The target is a response regulator from Echinicola.

Target sequence: MSKVVILEKDFDLADNIKEILSYKNYEVCSIGSGINSKALVNRFSPSFVILGTRLNGGKDGIETARDIRKDYSCPLLFLSTNENSESIRKLIKRIPNSFILQKPFSIKSLHLAVDQVLSPKQ

Starting binder: MVEVKIKSKREVEFELEGLGILNTRFSTEEDLLRLVRETAKAKTQEEFADIFIDVVIEIAREAAQQ

A model of the two together, with the target as the first chain:
């Protein structure tokens, strides 16, 4: 069973994603902040992480992703808005093994993004 | 030092002095009470954060098995 960690402060959005992925038999764990996210990744061993660009507690999703990347290479799928600056998108692209899914997204777009992040490197 | 803010019957936020904020929302009030009960066993802030993560993981695994 594939495992996913969701780091997203918008709990309605997180719950929607959780419901969609659980239908496809993903095991889903979510929290609203980046603190202790490395412990969560270590103990849950997700196939990938979905994260918002803004999280609770003053640490943003980019900082959280950098912390995770220090010790882990799992794919990171950022949830981004059209209102995100070009500089934020450039920062995400500098983080290895990271992908962007723009909001608003459909159920199909979410599944295609997940398939992309889980695809073996050829 | 841990400060607890119960935001709703299913949503909680813990402020851990020196470490930051841990927060989540559960599907049920019972799961929130479980988290509060288990984290109350912690003797240090580090242990609190570890228990928080373990309980969140346990609840996620149980939901996937239903």
């Amino acid at each position: 069973m594939s495992k996913v960690v969701i780091l997203e402060k918008d709990f309605d959005l997180a719950d929607n994603i959780k419901e969609i992925l659980s239908y496809k038999n993903y095991e889903v764990c979510s929290i609203g902040s980046g603190i202790n996210s490395k412990a969560l990744v270590n103990r849950f061993s997700p196939s990938f992480v979905i994260l918002g660009t803004r999280l609770n507690g003053g640490k943003d999703g980019i900082e959280t992703a950098r912390d995770i990347r220090k010790d882990y290479s799992c794919p990171l799928l950022f949830l981004s808005t059209n209102e995100n600056s070009e500089s934020i998108r450039k920062l995400i692209k500098r983080i290895p093994n990271s992908f962007i899914l723009q909001k608003p997204f459909s159920i199909k777009s979410l599944h295609l993004a997940v398939d992309q992040v889980l695809s073996p490197k050829q | 030092m841990v400060e607890v803010k119960i935001k709703s019957k299913r949503e909680v936020e813990f402020e851990l002095e020196g470490l930051g904020i841990l927060n989540t929302r559960f599907s049920t009030e019972e799961d929130l009470l479980r988290l509060v009960r288990e984290t109350a066993k912690a003797k240090t802030q580090e242990e609190f954060a570890d228990i928080f993560i373990d309980v969140v993981i346990e609840i996620a695994r149980e939901a996937a098995q239903q």

Every structure here is computed, and every binding outcome is a prediction from a modeled interface, not a measurement.

## Candidate 1

We begin with p.Ile21Thr and p.Thr24Val, in the binder's third strand. Ile21 touches target Gly57 and hydrogen-bonds through its backbone to Ser33; Thr24 contacts target Ile31 and bonds to Ser30's backbone. The way I see it, the pair is a predicted gain for binding, and it becomes the working design.

Thr21 adds a hydrogen bond to Gly57's backbone, while Val24 keeps only the nonpolar Ile31 contact. Either could be responsible.

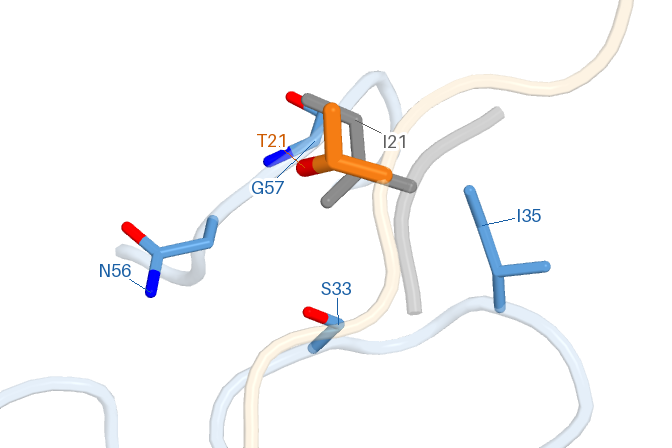
Here is p.Ile21Thr near target Ser33, Ile35, Asn56 and Gly57, with the old side chain gray, the new orange and the target blue. Here and below, any dashes link polar atoms that lie close in one sampled model; a bond that most other predictions lack is treated as absent in the text.

## Candidate 2

In the binder's second helix, p.Ala49Leu replaces a residue that only grazes target Asn36 and Arg43. Predicted binding verdict: improved. We carry it forward.

Leucine rests against Asn36, probably covering surface that alanine is too short to reach.

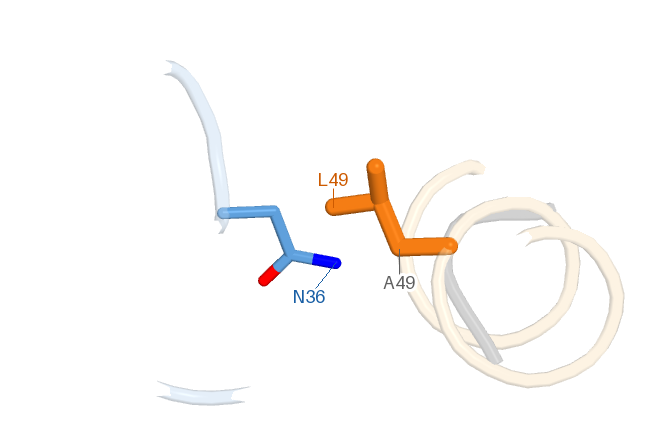
Binder p.Ala49Leu beside target Asn36.

## Candidate 3

Now take p.Leu22Asp with p.Leu49Ala. These leucines contact target Ile35 and Asn36, respectively. Per the model, the pair probably impairs recognition of the target, so both leucines stay.

Asp22 trades Ile35 for a hydrogen bond to Asn36, which Ala49 hardly reaches. Because this also undoes our previous gain, we cannot single out aspartate.

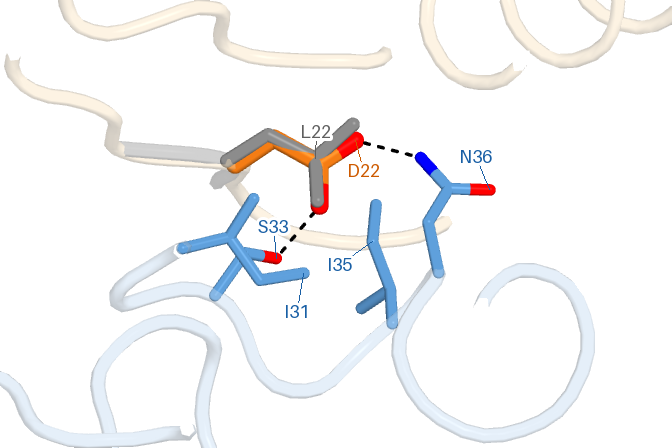
Binder p.Leu22Asp with target Ile31, Ser33, Ile35 and Asn36.

## Candidate 4

The change p.Ile57Leu alters a helix residue nestled against target Leu40, Arg43 and Phe44. We try it, and modeled binding drops. Ile57 stays.

Leucine keeps those partners and adds Cys29, so the contacts don't explain the loss. Perhaps isoleucine's branching fits better.

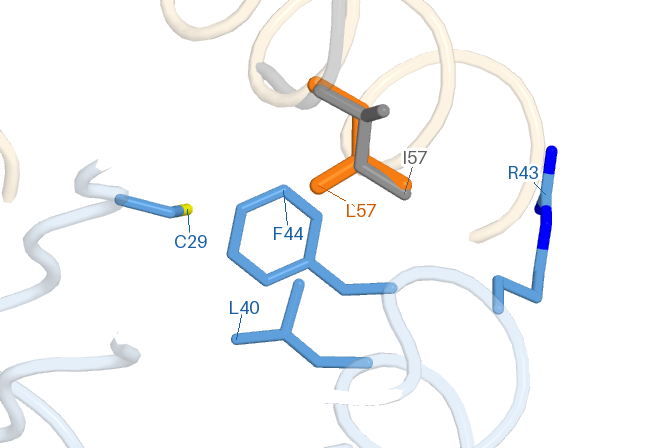
Binder p.Ile57Leu among target Cys29, Leu40, Arg43 and Phe44.

## Candidate 5

With p.Thr21Val, we revisit a residue whose backbone bonds to target Ser33. Should the binder carry this change, its affinity is expected to hold steady. We keep threonine.

Valine preserves that backbone bond, suggesting that the hydroxyl is dispensable.

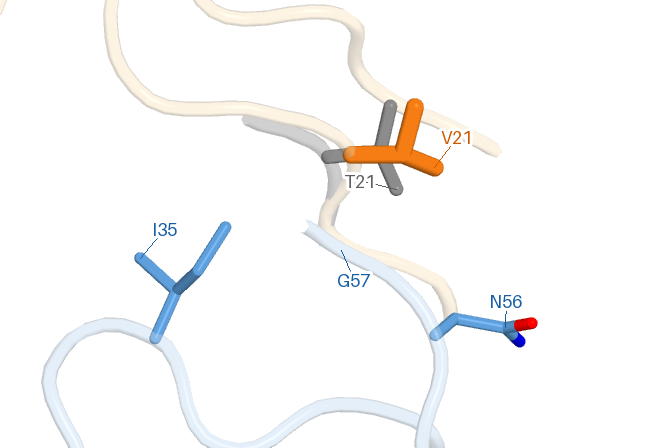
Binder p.Thr21Val near target Ile35, Asn56 and Gly57.

## Candidate 6

On the same strand, p.Leu19Glu replaces a leucine that just brushes target Ile35. Predicted binding by this variant resembles that of the working design, which stands.

Glutamate is equally peripheral, probably why its charge is tolerated.

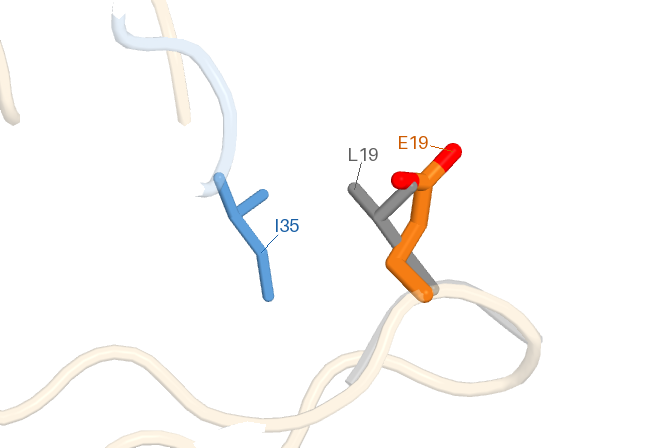
Binder p.Leu19Glu near target Ile35.

## Candidate 7

Next, p.Leu49Gln puts an amide where leucine meets target Asn36. As I read the prediction, this is a loss for binding, and we keep leucine.

Glutamine still touches Asn36, but binder Val24 loses target Ile31. With alanine also weaker in the model, position 49 seems to favor nonpolar bulk.

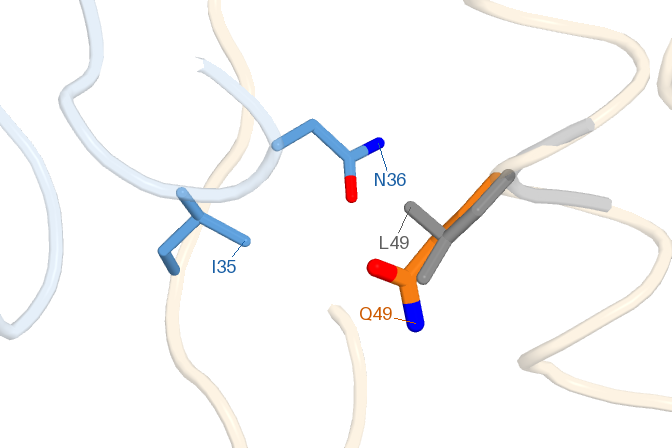
Binder p.Leu49Gln beside target Ile35 and Asn36.

## Candidate 8

In a binder loop, p.Ser27Asp changes a serine that scarcely reaches target Lys18. The computed binding verdict is steady, so serine remains.

Aspartate forms a salt bridge with Lys18 but also approaches target Asp15. Attraction and repulsion may cancel.

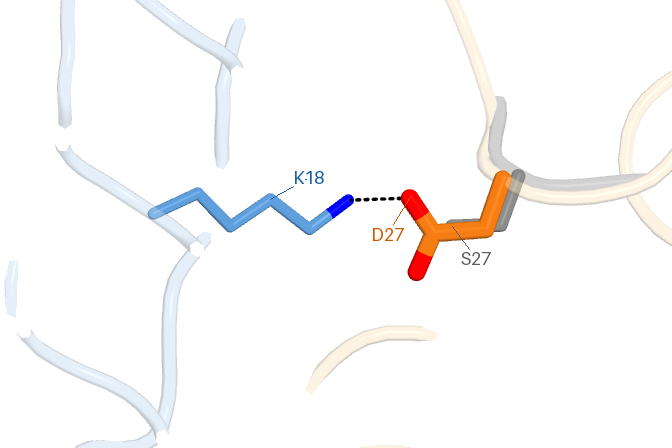
Binder p.Ser27Asp next to target Lys18.

## Candidate 9

Consider p.Leu22Lys, at the strand residue lying against target Ile35. Per the model, it probably impairs recognition severely, and we leave it behind.

No reliable bound arrangement emerges, so new contacts are unknown. A charge may be a poor substitute for leucine on this nonpolar spot.

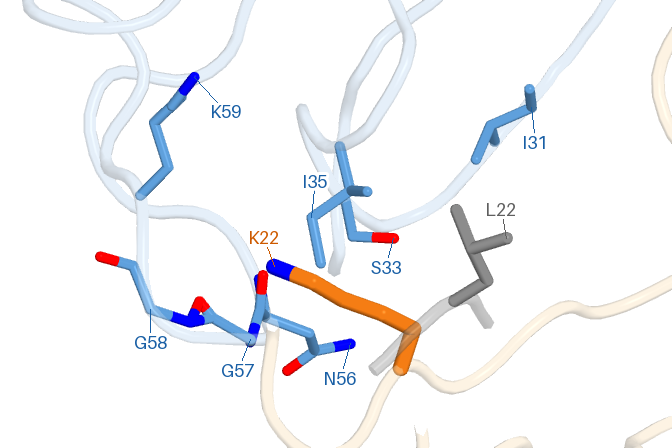
Binder p.Leu22Lys, laid onto the earlier design's pose, near target Ile31, Ser33, Ile35 and Asn56.

## Candidate 10

Here we combine p.Thr21Tyr, p.Asn23Val, p.Val24Ile and p.Ala64His. Thr21 and Asn23 make backbone bonds to target Ser33 and Gly32, respectively, and Asn23 also touches Phe11 and Asn56. Val24 meets target Ile31, while Ala64 meets Met1 and Glu27. Tried together, they leave modeled binding level, and none is adopted.

The backbone bonds survive, plausibly because they need no particular side chain. Tyr21 reaches target Gly57 and His64 bonds to Tyr26's backbone, but Ile24 loosens from Ile31. Gains and losses may offset.

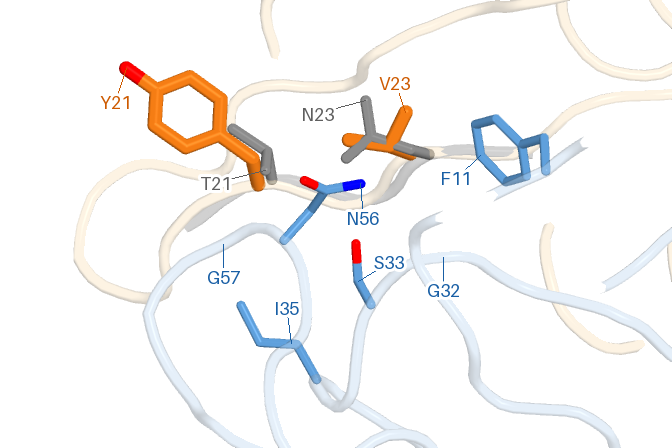
Binder p.Asn23Val and p.Thr21Tyr with target Phe11, Gly32, Ser33, Ile35, Asn56 and Gly57.

## Candidate 11

This candidate carries p.Glu17Pro, p.Leu32Lys, p.Val56Ile and p.Ala63Glu. Only Val56, in the second helix, has a steady target partner, Cys29. With these changes, affinity is expected to rise, and all four enter the working design.

Ile56 lies against target Ile31 and Leu40, and Glu63 forms a salt bridge with Lys18. Pro17 and Lys32 make no lasting contact. Better nonpolar packing and charge pairing are both plausible causes, but neither is isolated.

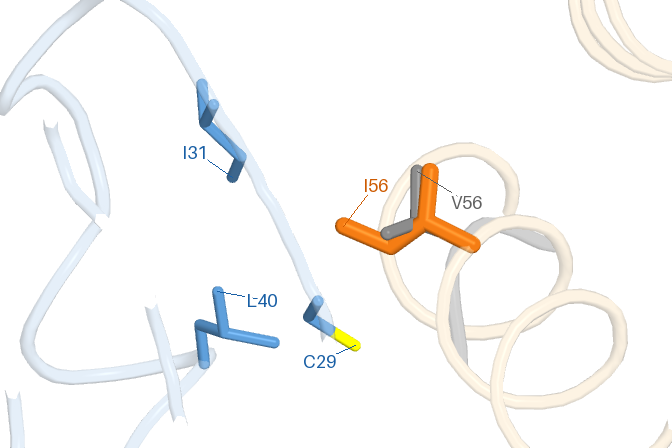
Binder p.Val56Ile among target Cys29, Ile31 and Leu40.

## Candidate 12

Now come p.Arg10His, p.Leu19Ala, p.Gly20Thr and p.Asp50Asn. Arg10 grazes target Asp15, and Leu19 and Gly20 graze Ile35. Asp50 holds target Arg43 through a salt bridge and a backbone hydrogen bond. This variant's predicted binding trails the working design's, so we set it aside.

His10 and Ala19 lose touch, Thr20 stays marginal, and neutral Asn50 nearly releases Arg43. That lost pairing is my suspect, though the changes come together.

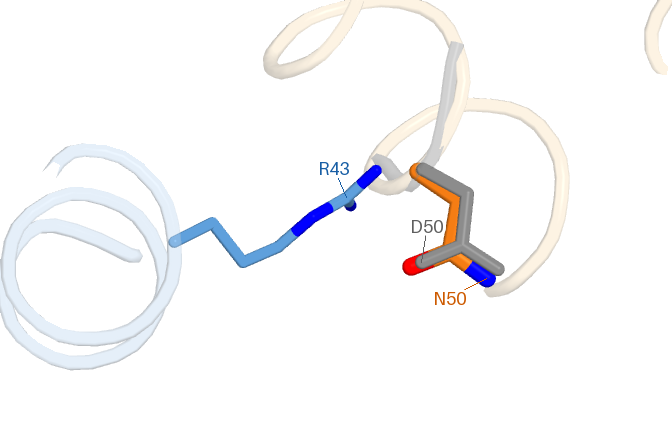
Binder p.Asp50Asn opposite target Arg43.

## Candidate 13

We pair p.Leu19Ile with p.Arg25Tyr. Leu19 skims target Ile35. On the same strand, Arg25 lies against target Phe11, bonds to its backbone, and forms salt bridges with Asp12 and Asp15. To my eye, the prediction is a large loss for binding, and neither change is kept.

Ile19 settles against Ile35. Tyr25 touches Phe11 and Asp15 but loses the polar bonds, probably the larger effect, since tyrosine cannot balance the aspartates' charge.

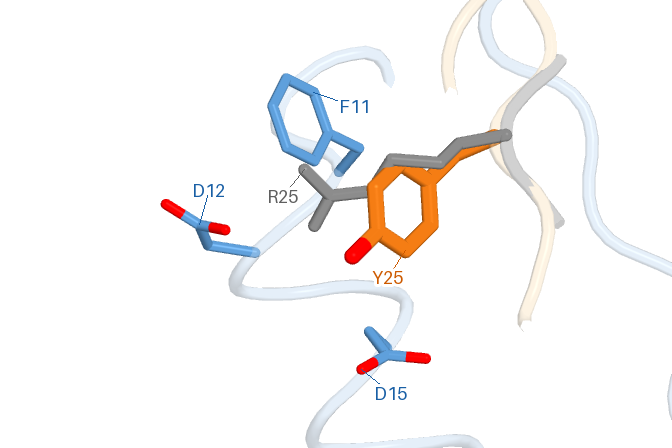
Binder p.Arg25Tyr with target Phe11, Asp12 and Asp15.

## Candidate 14

Take p.Glu11Leu, p.Val24Arg, p.Leu49Ile and p.Ile57Val. The first three old residues contact target Phe11, Ile31 and Asn36, respectively; Ile57 spans Leu40, Arg43 and Phe44. Predicted binding verdict: much worse. The working design stands.

Leu11 and Ile49 keep their partners. Arg24 bonds to target Ser30's backbone but leaves Ile31 and approaches positively charged Lys18, while the shorter Val57 retains only Phe44. Repulsion and thinner packing may both contribute.

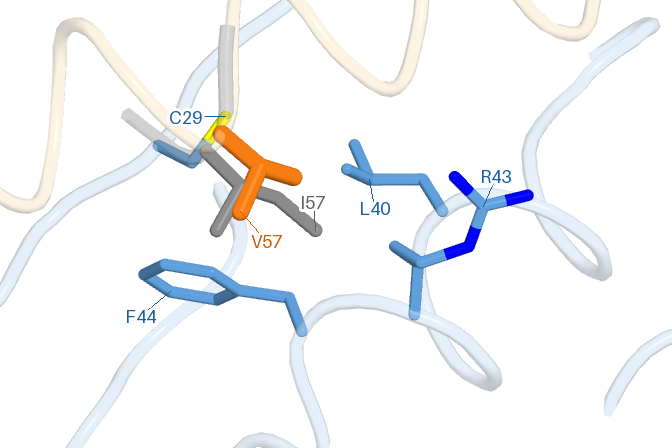
Binder p.Ile57Val with target Cys29, Leu40, Arg43 and Phe44.

## Candidate 15

Next are p.Leu19Gln, at the fringe of target Ile35, and p.Phe52His, where the binder's helix covers target Ile31. Per the model, they probably impair recognition, and we keep neither.

Gln19 remains marginal, while His52 leaves Ile31 to hydrogen-bond with Asn36. Since position 19 tolerated glutamate, I suspect the lost aromatic packing.

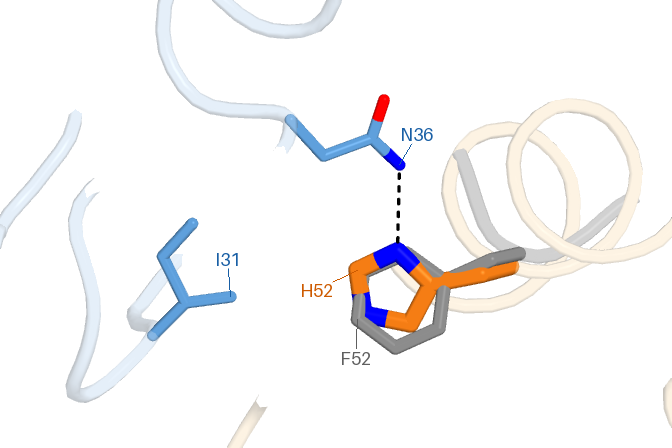
Binder p.Phe52His between target Ile31 and Asn36.

## Candidate 16

Here we have p.Leu19Ala, p.Arg25Leu, p.Asp50Ser and p.Ile56Leu. Leu19 brushes target Ile35, Arg25 engages Phe11, Asp12 and Asp15, Asp50 pairs with Arg43, and Ile56 contacts Ile31 and Leu40. We try them, and modeled binding drops sharply, so all are discarded.

Ala19 stays peripheral. Leu25 still touches Phe11 and Asp15, but it and Ser50 lose their salt bridges, and Leu56 shifts to Cys29. These losses likely add up.

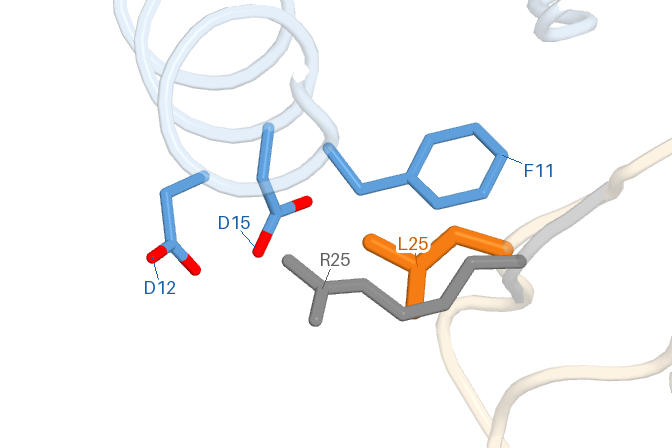
Binder p.Arg25Leu with target Phe11, Asp12 and Asp15.

## What the predictions favor

Candidate 11 is the best overall, with a confidently modeled interface and far better predicted binding than the start. It carries p.Glu17Pro, p.Ile21Thr, p.Thr24Val, p.Leu32Lys, p.Ala49Leu, p.Val56Ile and p.Ala63Glu.

Final binder: MVEVKIKSKREVEFELPGLGTLNVRFSTEEDKLRLVRETAKAKTQEEFLDIFIDVIIEIAREEAQQ

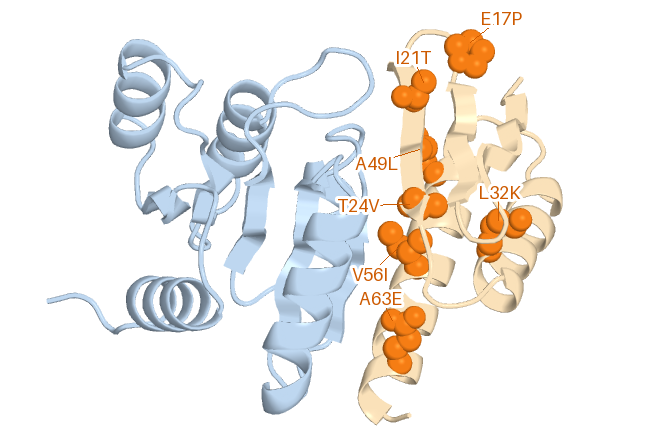
The final complex, with the target pale blue, the binder pale orange and the changed side chains as orange spheres.

The predictions favor a strand whose backbone, at binder positions 21 and 23, bonds to target Ser33 and Gly32. Side chains there seem flexible, as at position 19.

They also favor well-fitted nonpolar residues. Binder Leu22 covers target Ile35, and Leu49 covers Asn36. Binder Val24, Phe52 and Ile56 surround target Ile31, while Ile57 meets Leu40, Arg43 and Phe44. Single changes support positions 22, 49 and 57; the others rest on combinations.

Around that packing, the model prefers opposite charges: binder Arg25 facing target Asp12 and Asp15, Asp50 facing Arg43, and possibly Glu63 facing Lys18. This evidence also comes from combined changes.

The predictions argue against removing those charges, putting charged or polar residues on the nonpolar contacts, or swapping Ile57 for a near relative. An added hydrogen bond or salt bridge does not by itself promise better modeled binding.